Q: The target is a 3-hydroxyacyl-ACP dehydratase from Bacteroidota, possibly one domain of it: MEYEFIVEINPDDTLFQGHFPGRPVLPGVCTIQIVKECICSVLGKDLHFMNISQCKFIGMVDPQIDNRLTITFSYKNDEEQKTMVNASVSNADRVVSKIKAALV

The starting nanobody, numbered sequentially like the target, is: QVQLQESGGGLVQPGGSLRLSCAASGDVSGAAALGWYRQSPGKQRELVATILPRYGTYHVYSVKGRFTISRENAKNAWYLQMNSLKPEDTGVYYCHARFAGRPSSWGQGTQVTVSS

Predicted structure:
């Protein structure tokens, strides 16, 4: 089953003030955490990454140019209570990140 | 233990607007998510929108751009602005606070009815 979310980034957030002054860029670790929190919110569970088998950062995110991300993901639960996730993060132009992971 | 109380629900005509408020009785500064869910008749509770406050910048919405979640700095409250309401938006809306490694908190729900 596939899920889709719109993530709005506040371009005036203090996080961006310290990350490349004058040229704010969303850090890759924040993208990974957003994906995890979306999954947790959908499943109603407090999950954490067990492992990340793929993490590609294909494009940079400048919130002053485009402050909206689309996150799509699908998941499967195995019999060992692991949640296997395949996620893509896109802006208006292209896919900017891909993540495959196991959560518990 | 954090307790949550929703307000702002009611009856509204299609195309109208409502603003829901969630007030927390305790500290939510460490929350992983502060959100809104809804439950339509005969359906499971679903995520509407959430704020991910740990990094301070992310508002996550289920699809459709008619709703806006917000939180004022340093306040124990967050809000859902619902515009261009449709009959399919009818349901009970719950606010929710999720914490890492602790039980989450739910409000008791507020009814939203969109009908002509």

A: All structures and binding effects here are computed, not measured, and could be mistaken.

Q: Do the binder's CDR2 swaps T50Y, L52I, Y55T and Y58W favour binding or disfavour it?

A: They strongly disfavour predicted binding. Originally, Y55 lies against the target's C30 and Q33, and Y58 against its V7, I9, L26 and I34. The variant has no reliable placement, so no single swap can be blamed.

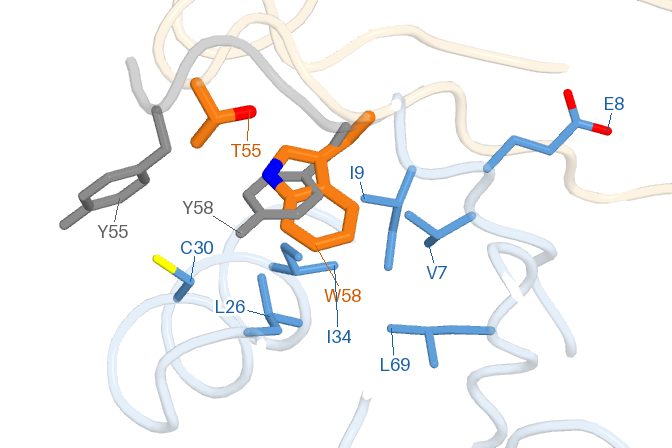
Y58W and Y55T near target V7, L26, C30 and I34, with old side chains gray, new ones orange and target residues blue. In every panel, a dashed line is a polar contact in that particular model; a bond that most other predictions lack is treated as absent in the text.

Q: Is it true that Y58E would leave binding unaffected?

A: No, predicted binding rises, making this the baseline. Position 58 gives up its hydrophobic contacts but pairs backbones with target E8. Binder G56 pairs with target N10, and binder T57 takes over against V7 and I34. Removing the ring may let the strand settle differently.

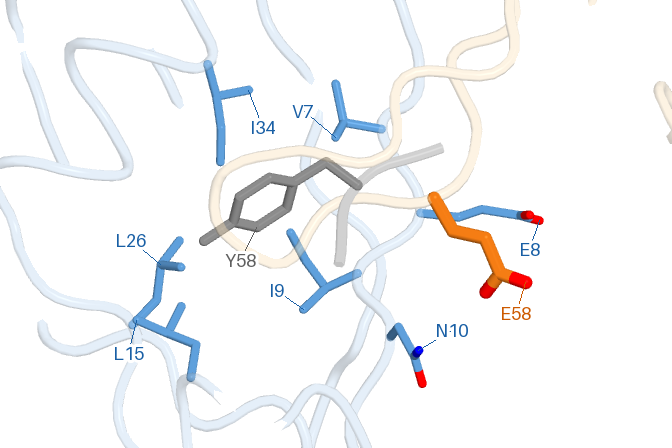
Y58E with target V7, E8, N10 and I34.

Q: If we introduce H59M in CDR2, should the binder improve?

A: No, expect a decline. Histidine hydrogen-bonds to target E8, including through the backbone, whereas methionine lies against V7 and C38. Framework Y61 also loses its backbone bond to target I6, suggesting disrupted strand pairing.

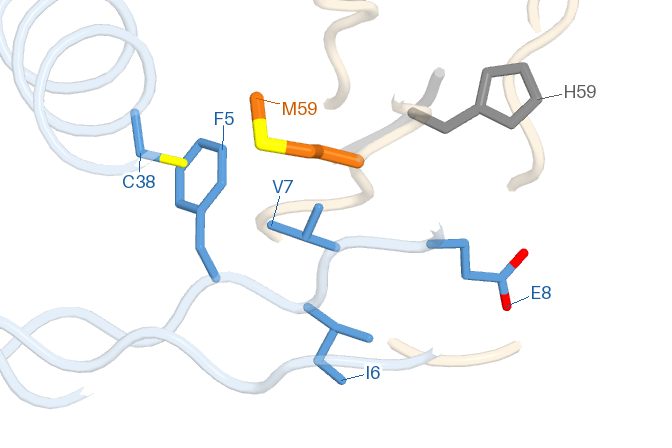
H59M with target I6, V7, E8 and C38.

Q: Is binding lost with A32S in CDR1?

A: No, it's predicted to be preserved. Alanine has no lasting contact and serine only grazes target E37, so the baseline stands.

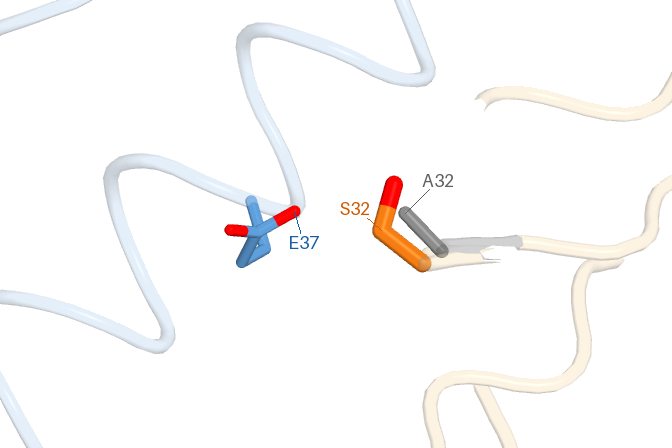
A32S with target E37.

Q: Does G101P in CDR3 favour binding or disfavour it?

A: The model disfavours it. Glycine's backbone hydrogen-bonds to target D46, which proline merely brushes. Proline's missing amide hydrogen and rigid ring could explain that.

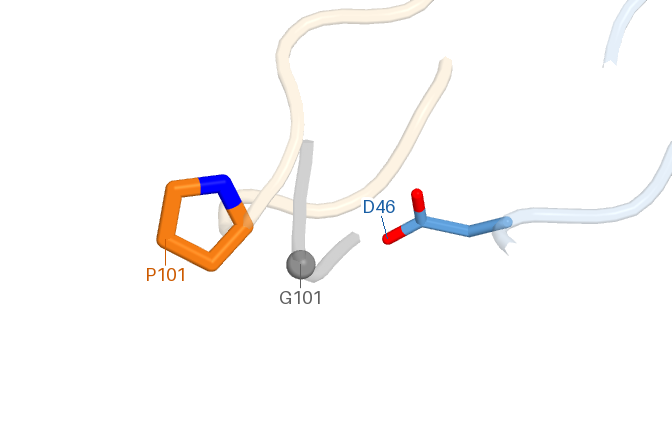
G101P with target D46.

Q: Would R98K, also in CDR3, leave binding unaffected?

A: No, predicted binding drops sharply. Arginine forms a salt bridge with target E37, rests on C40 and hydrogen-bonds to S41. Lysine bridges E37 and D46 but loses the other contacts, so charge alone seems insufficient.

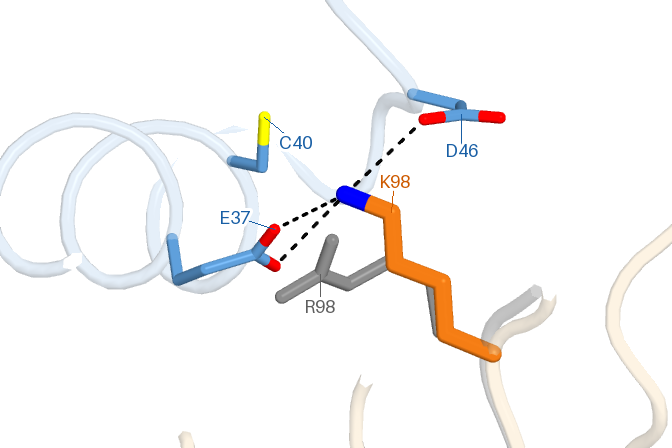
R98K with target E37, C40 and D46, the old binder overlaid on the new pose.

Q: Should we expect an improvement from G56H in CDR2?

A: No, expect a decline. Glycine's backbone pairing with target N10 disappears, and histidine only skims D13 and L15. This turn may need glycine's flexibility.

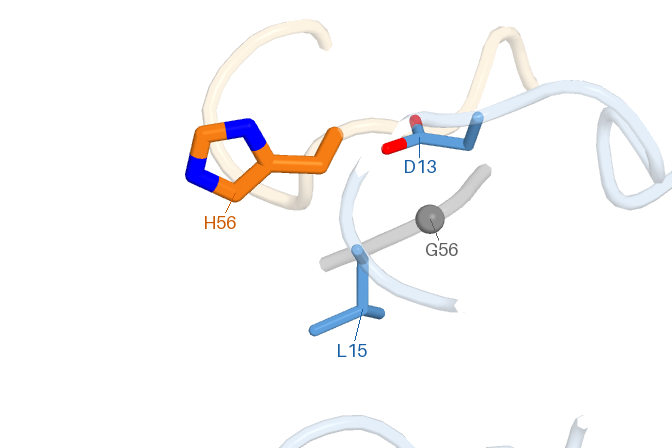
G56H with target D13 and L15.

Q: Is binding lost with R54H, Y55I, E58R and H59N in CDR2?

A: Yes, predicted binding declines. Position 54 loses its salt bridge to target E37. Where Y55 covers target C30, Q33, I34 and E37, isoleucine reaches only I34. Positions 58 and 59 both stop bonding to E8, and any of these losses could matter.

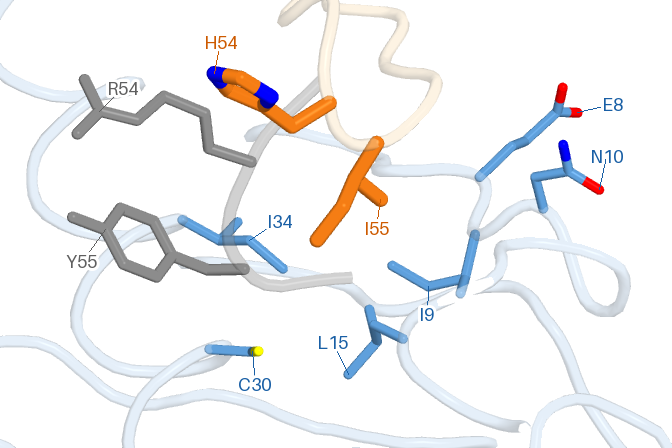
Y55I and R54H near target L15, C30 and I34, the old binder overlaid on the new pose.

Q: Do R54I, G56E, T57F and E58G favour binding or disfavour it?

A: The model strongly disfavours them. Binder F57 reaches target I9, N10, L26 and I34, but position 54's salt bridge and position 58's backbone pairing vanish. Binder E56 also sits near target D13, where like charges probably repel.

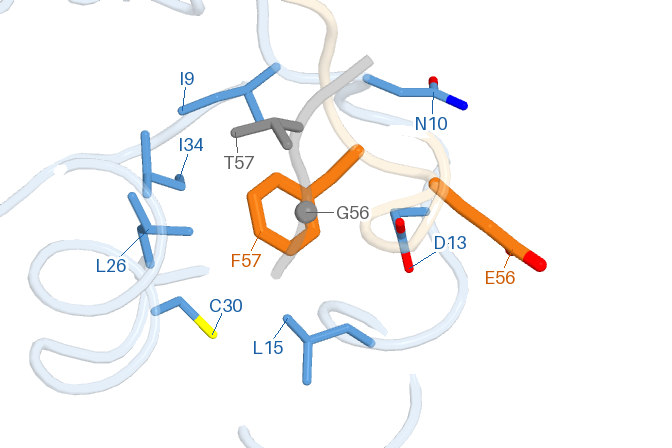
T57F and G56E with target I9, D13, L26 and I34.

Q: Is it true that Y55F, E58A, H59M and CDR3's A100S would leave binding unaffected?

A: No, predicted binding rises, and all four enter the baseline. The strand pairing shifts: binder F55, T57 and M59 now bond to the backbones of target N10, E8 and I6. F55 keeps tyrosine's packing, A58 meets target V7, and S100 grazes D46 and H48. H59M alone fares worse, so context seems to matter.

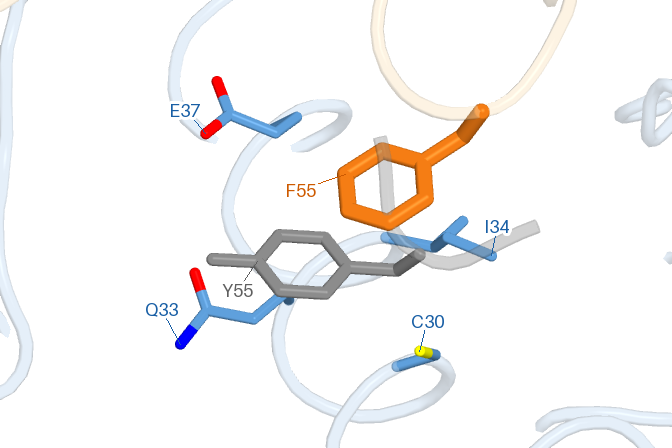
Y55F with target C30, Q33, I34 and E37, the old binder overlaid on the new pose.

Q: If we introduce H96Q in CDR3, should the binder improve?

A: No, expect no meaningful change. Histidine makes no steady contact and glutamine just brushes target G44, so H96 stays.

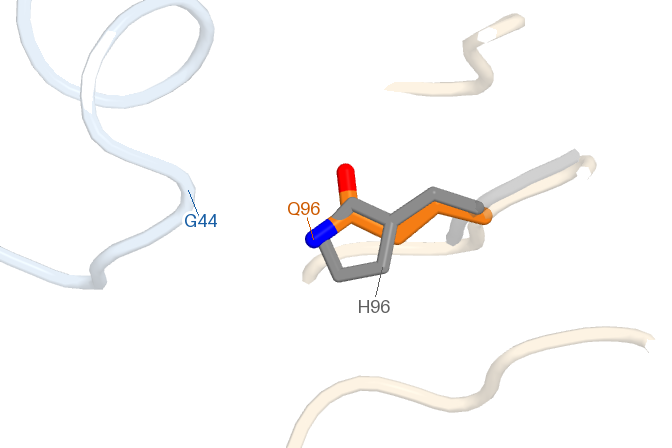
H96Q with target G44.

Q: Is binding lost with R98H?

A: Yes, predicted binding declines. Histidine hydrogen-bonds to target D46, abandoning arginine's hold on E37, C40 and S41. It probably lacks the reach and charge needed.

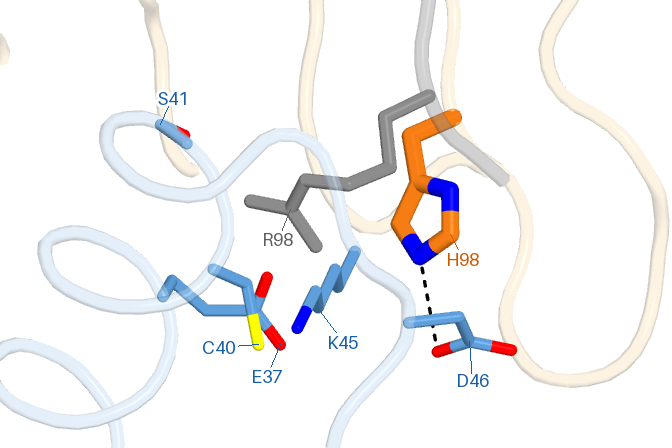
R98H with target E37, C40, S41 and D46.

Q: Do F55L, A58V, F99N and G101K favour binding or disfavour it?

A: Together they disfavour predicted binding. Leucine keeps only target I34 among the ring's packing partners, and K101 loses the bond to D46. Binder V58 adds contact with target F5, while position 99 remains peripheral.

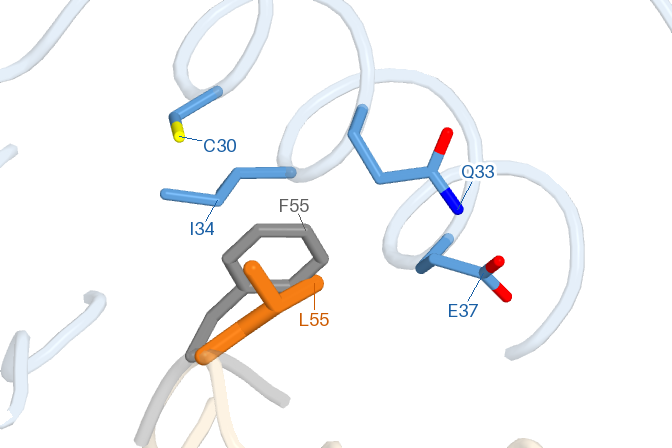
F55L with target C30, Q33, I34 and E37.

Q: Would L52F in CDR2 leave binding unaffected?

A: No, predicted binding rises, and it joins the baseline. Leucine rests on target E37 alone, while phenylalanine also covers C38 and S41, apparently fitting the helix surface better. Binder R54 gains backbone bonds to target T14 and L15.

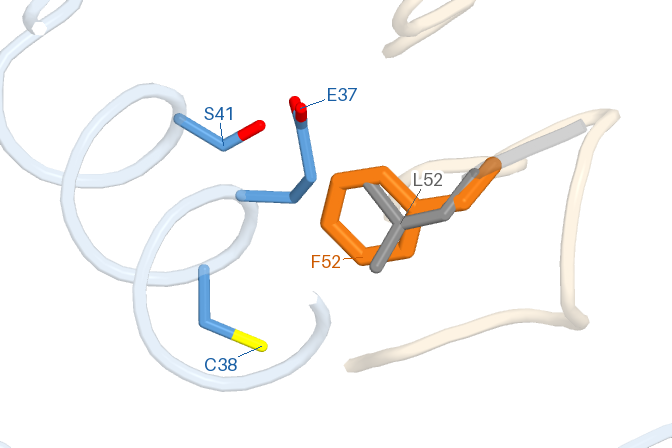
L52F with target E37, C38 and S41.

Q: Should we expect an improvement from R98Y?

A: No, expect a decline. Like histidine, tyrosine trades target E37, C40 and S41 for D46, and it cannot form a salt bridge. Framework L47 and V60 also leave target F5.

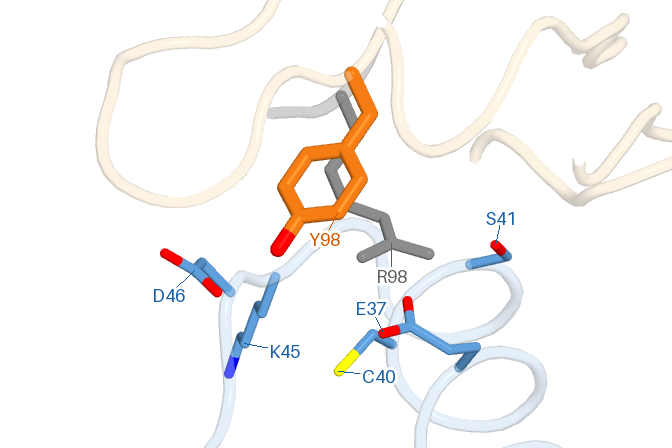
R98Y with target E37, C40, S41 and D46.

Q: Is binding lost with T50R, R54S, F55M and G101T?

A: Yes, predicted binding falls steeply. The swaps replace residues that engage target T14, L15, I34 and D46, but the model cannot place this design with confidence, leaving the cause unclear.

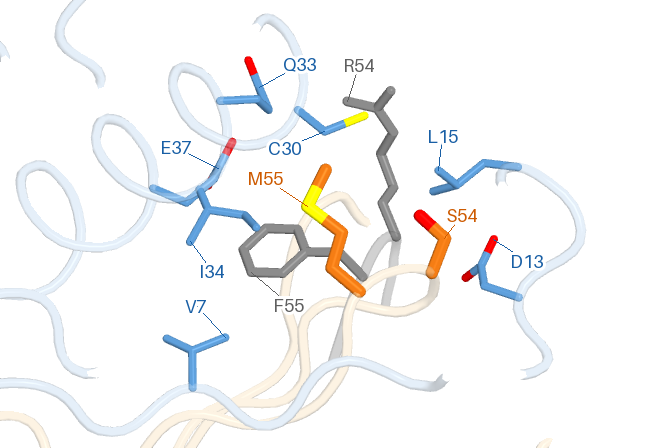
F55M and R54S near target V7, L15, I34 and E37.

Q: Does F55L on its own favour binding or disfavour it?

A: The model disfavours it. Phenylalanine now nestles among target V7, L15, F16, I34 and E37. Leucine keeps the N10 backbone bond but packs only against I34, and binder R54 and G56 lose their backbone bonds. The ring probably steadies the whole turn.

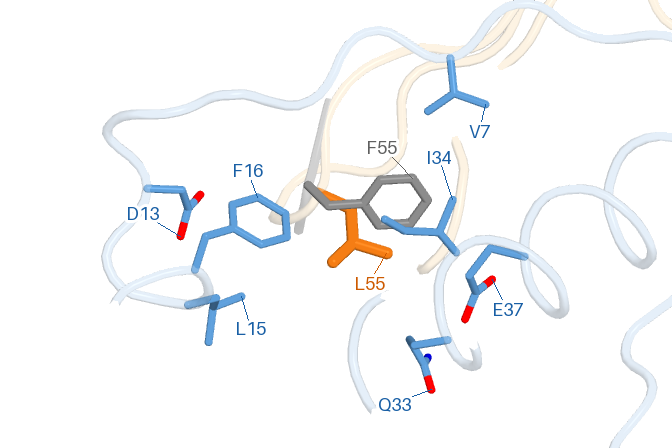
F55L with target V7, L15, F16, I34 and E37.

Q: Is it true that A58R would leave binding unaffected?

A: No, predicted binding drops sharply. Alanine rests on target V7, whereas arginine forms a salt bridge and backbone bond with E8. The strand seems to slip back toward its earlier pairing, and binder R54 releases target T14 and L15.

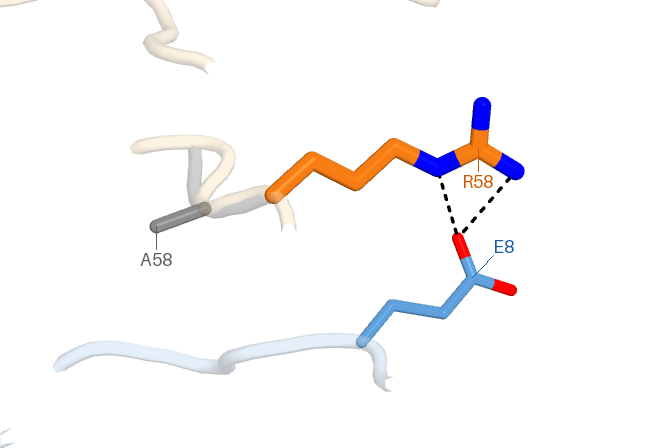
A58R with target E8, the old binder overlaid on the new pose.

Q: If we introduce P53A, F55W, T57R and S100Y, should the binder improve?

A: No, expect a decline. Tryptophan trades target V7, F16 and E37 for C30 and Q33. Binder R57 adds a salt bridge to target E8, but R54 loses its bonds to T14 and L15. Positions 53 and 100 hardly engage either way, and no swap is isolated.

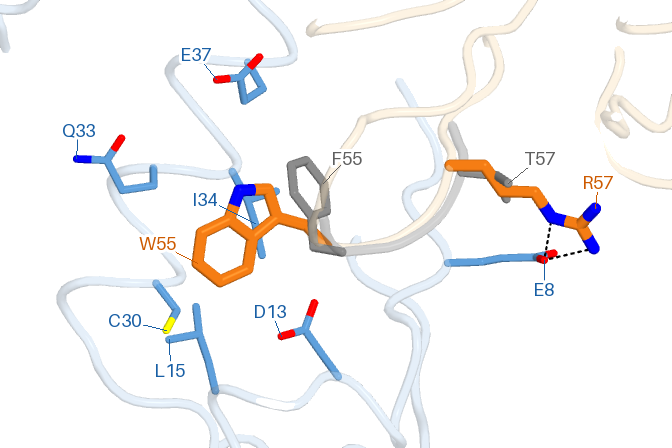
F55W and T57R with target E8, L15, C30 and I34.

Q: Which design comes out best?

A: The one carrying L52F, Y55F, Y58A, H59M and A100S, predicted to bind far better than the start, with a confidently modelled interface: QVQLQESGGGLVQPGGSLRLSCAASGDVSGAAALGWYRQSPGKQRELVATIFPRFGTAMVYSVKGRFTISRENAKNAWYLQMNSLKPEDTGVYYCHARFSGRPSSWGQGTQVTVSS

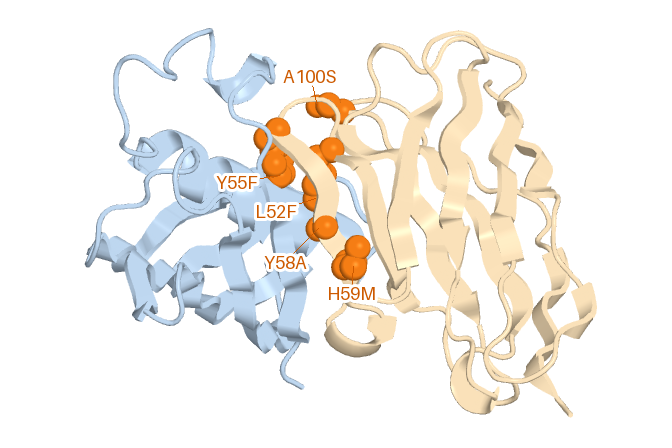
The final complex, target pale blue and binder pale orange, with changed side chains as orange spheres.

Q: What does this target want from a binder?

A: The predictions favour a CDR2 whose backbone pairs with target I6, E8 and N10 through binder positions 59, 57 and 55. They favour phenylalanine at 55 for the hydrophobic patch around target L15 and I34, and another at 52 against the helix. Small alanine suits 58 in this arrangement, while framework L47 and V60 cover target F5.

In CDR3, they favour arginine at 98 to hold target E37, C40 and S41, and none of the replacements tried matches it. Glycine looks best kept at 56 and 101, where the backbone makes the bonds.

The predictions argue against leucine at 55, arginine at 58, and adding salt bridges at the cost of backbone pairing. The mild swaps tried at 32 and 96 make little difference.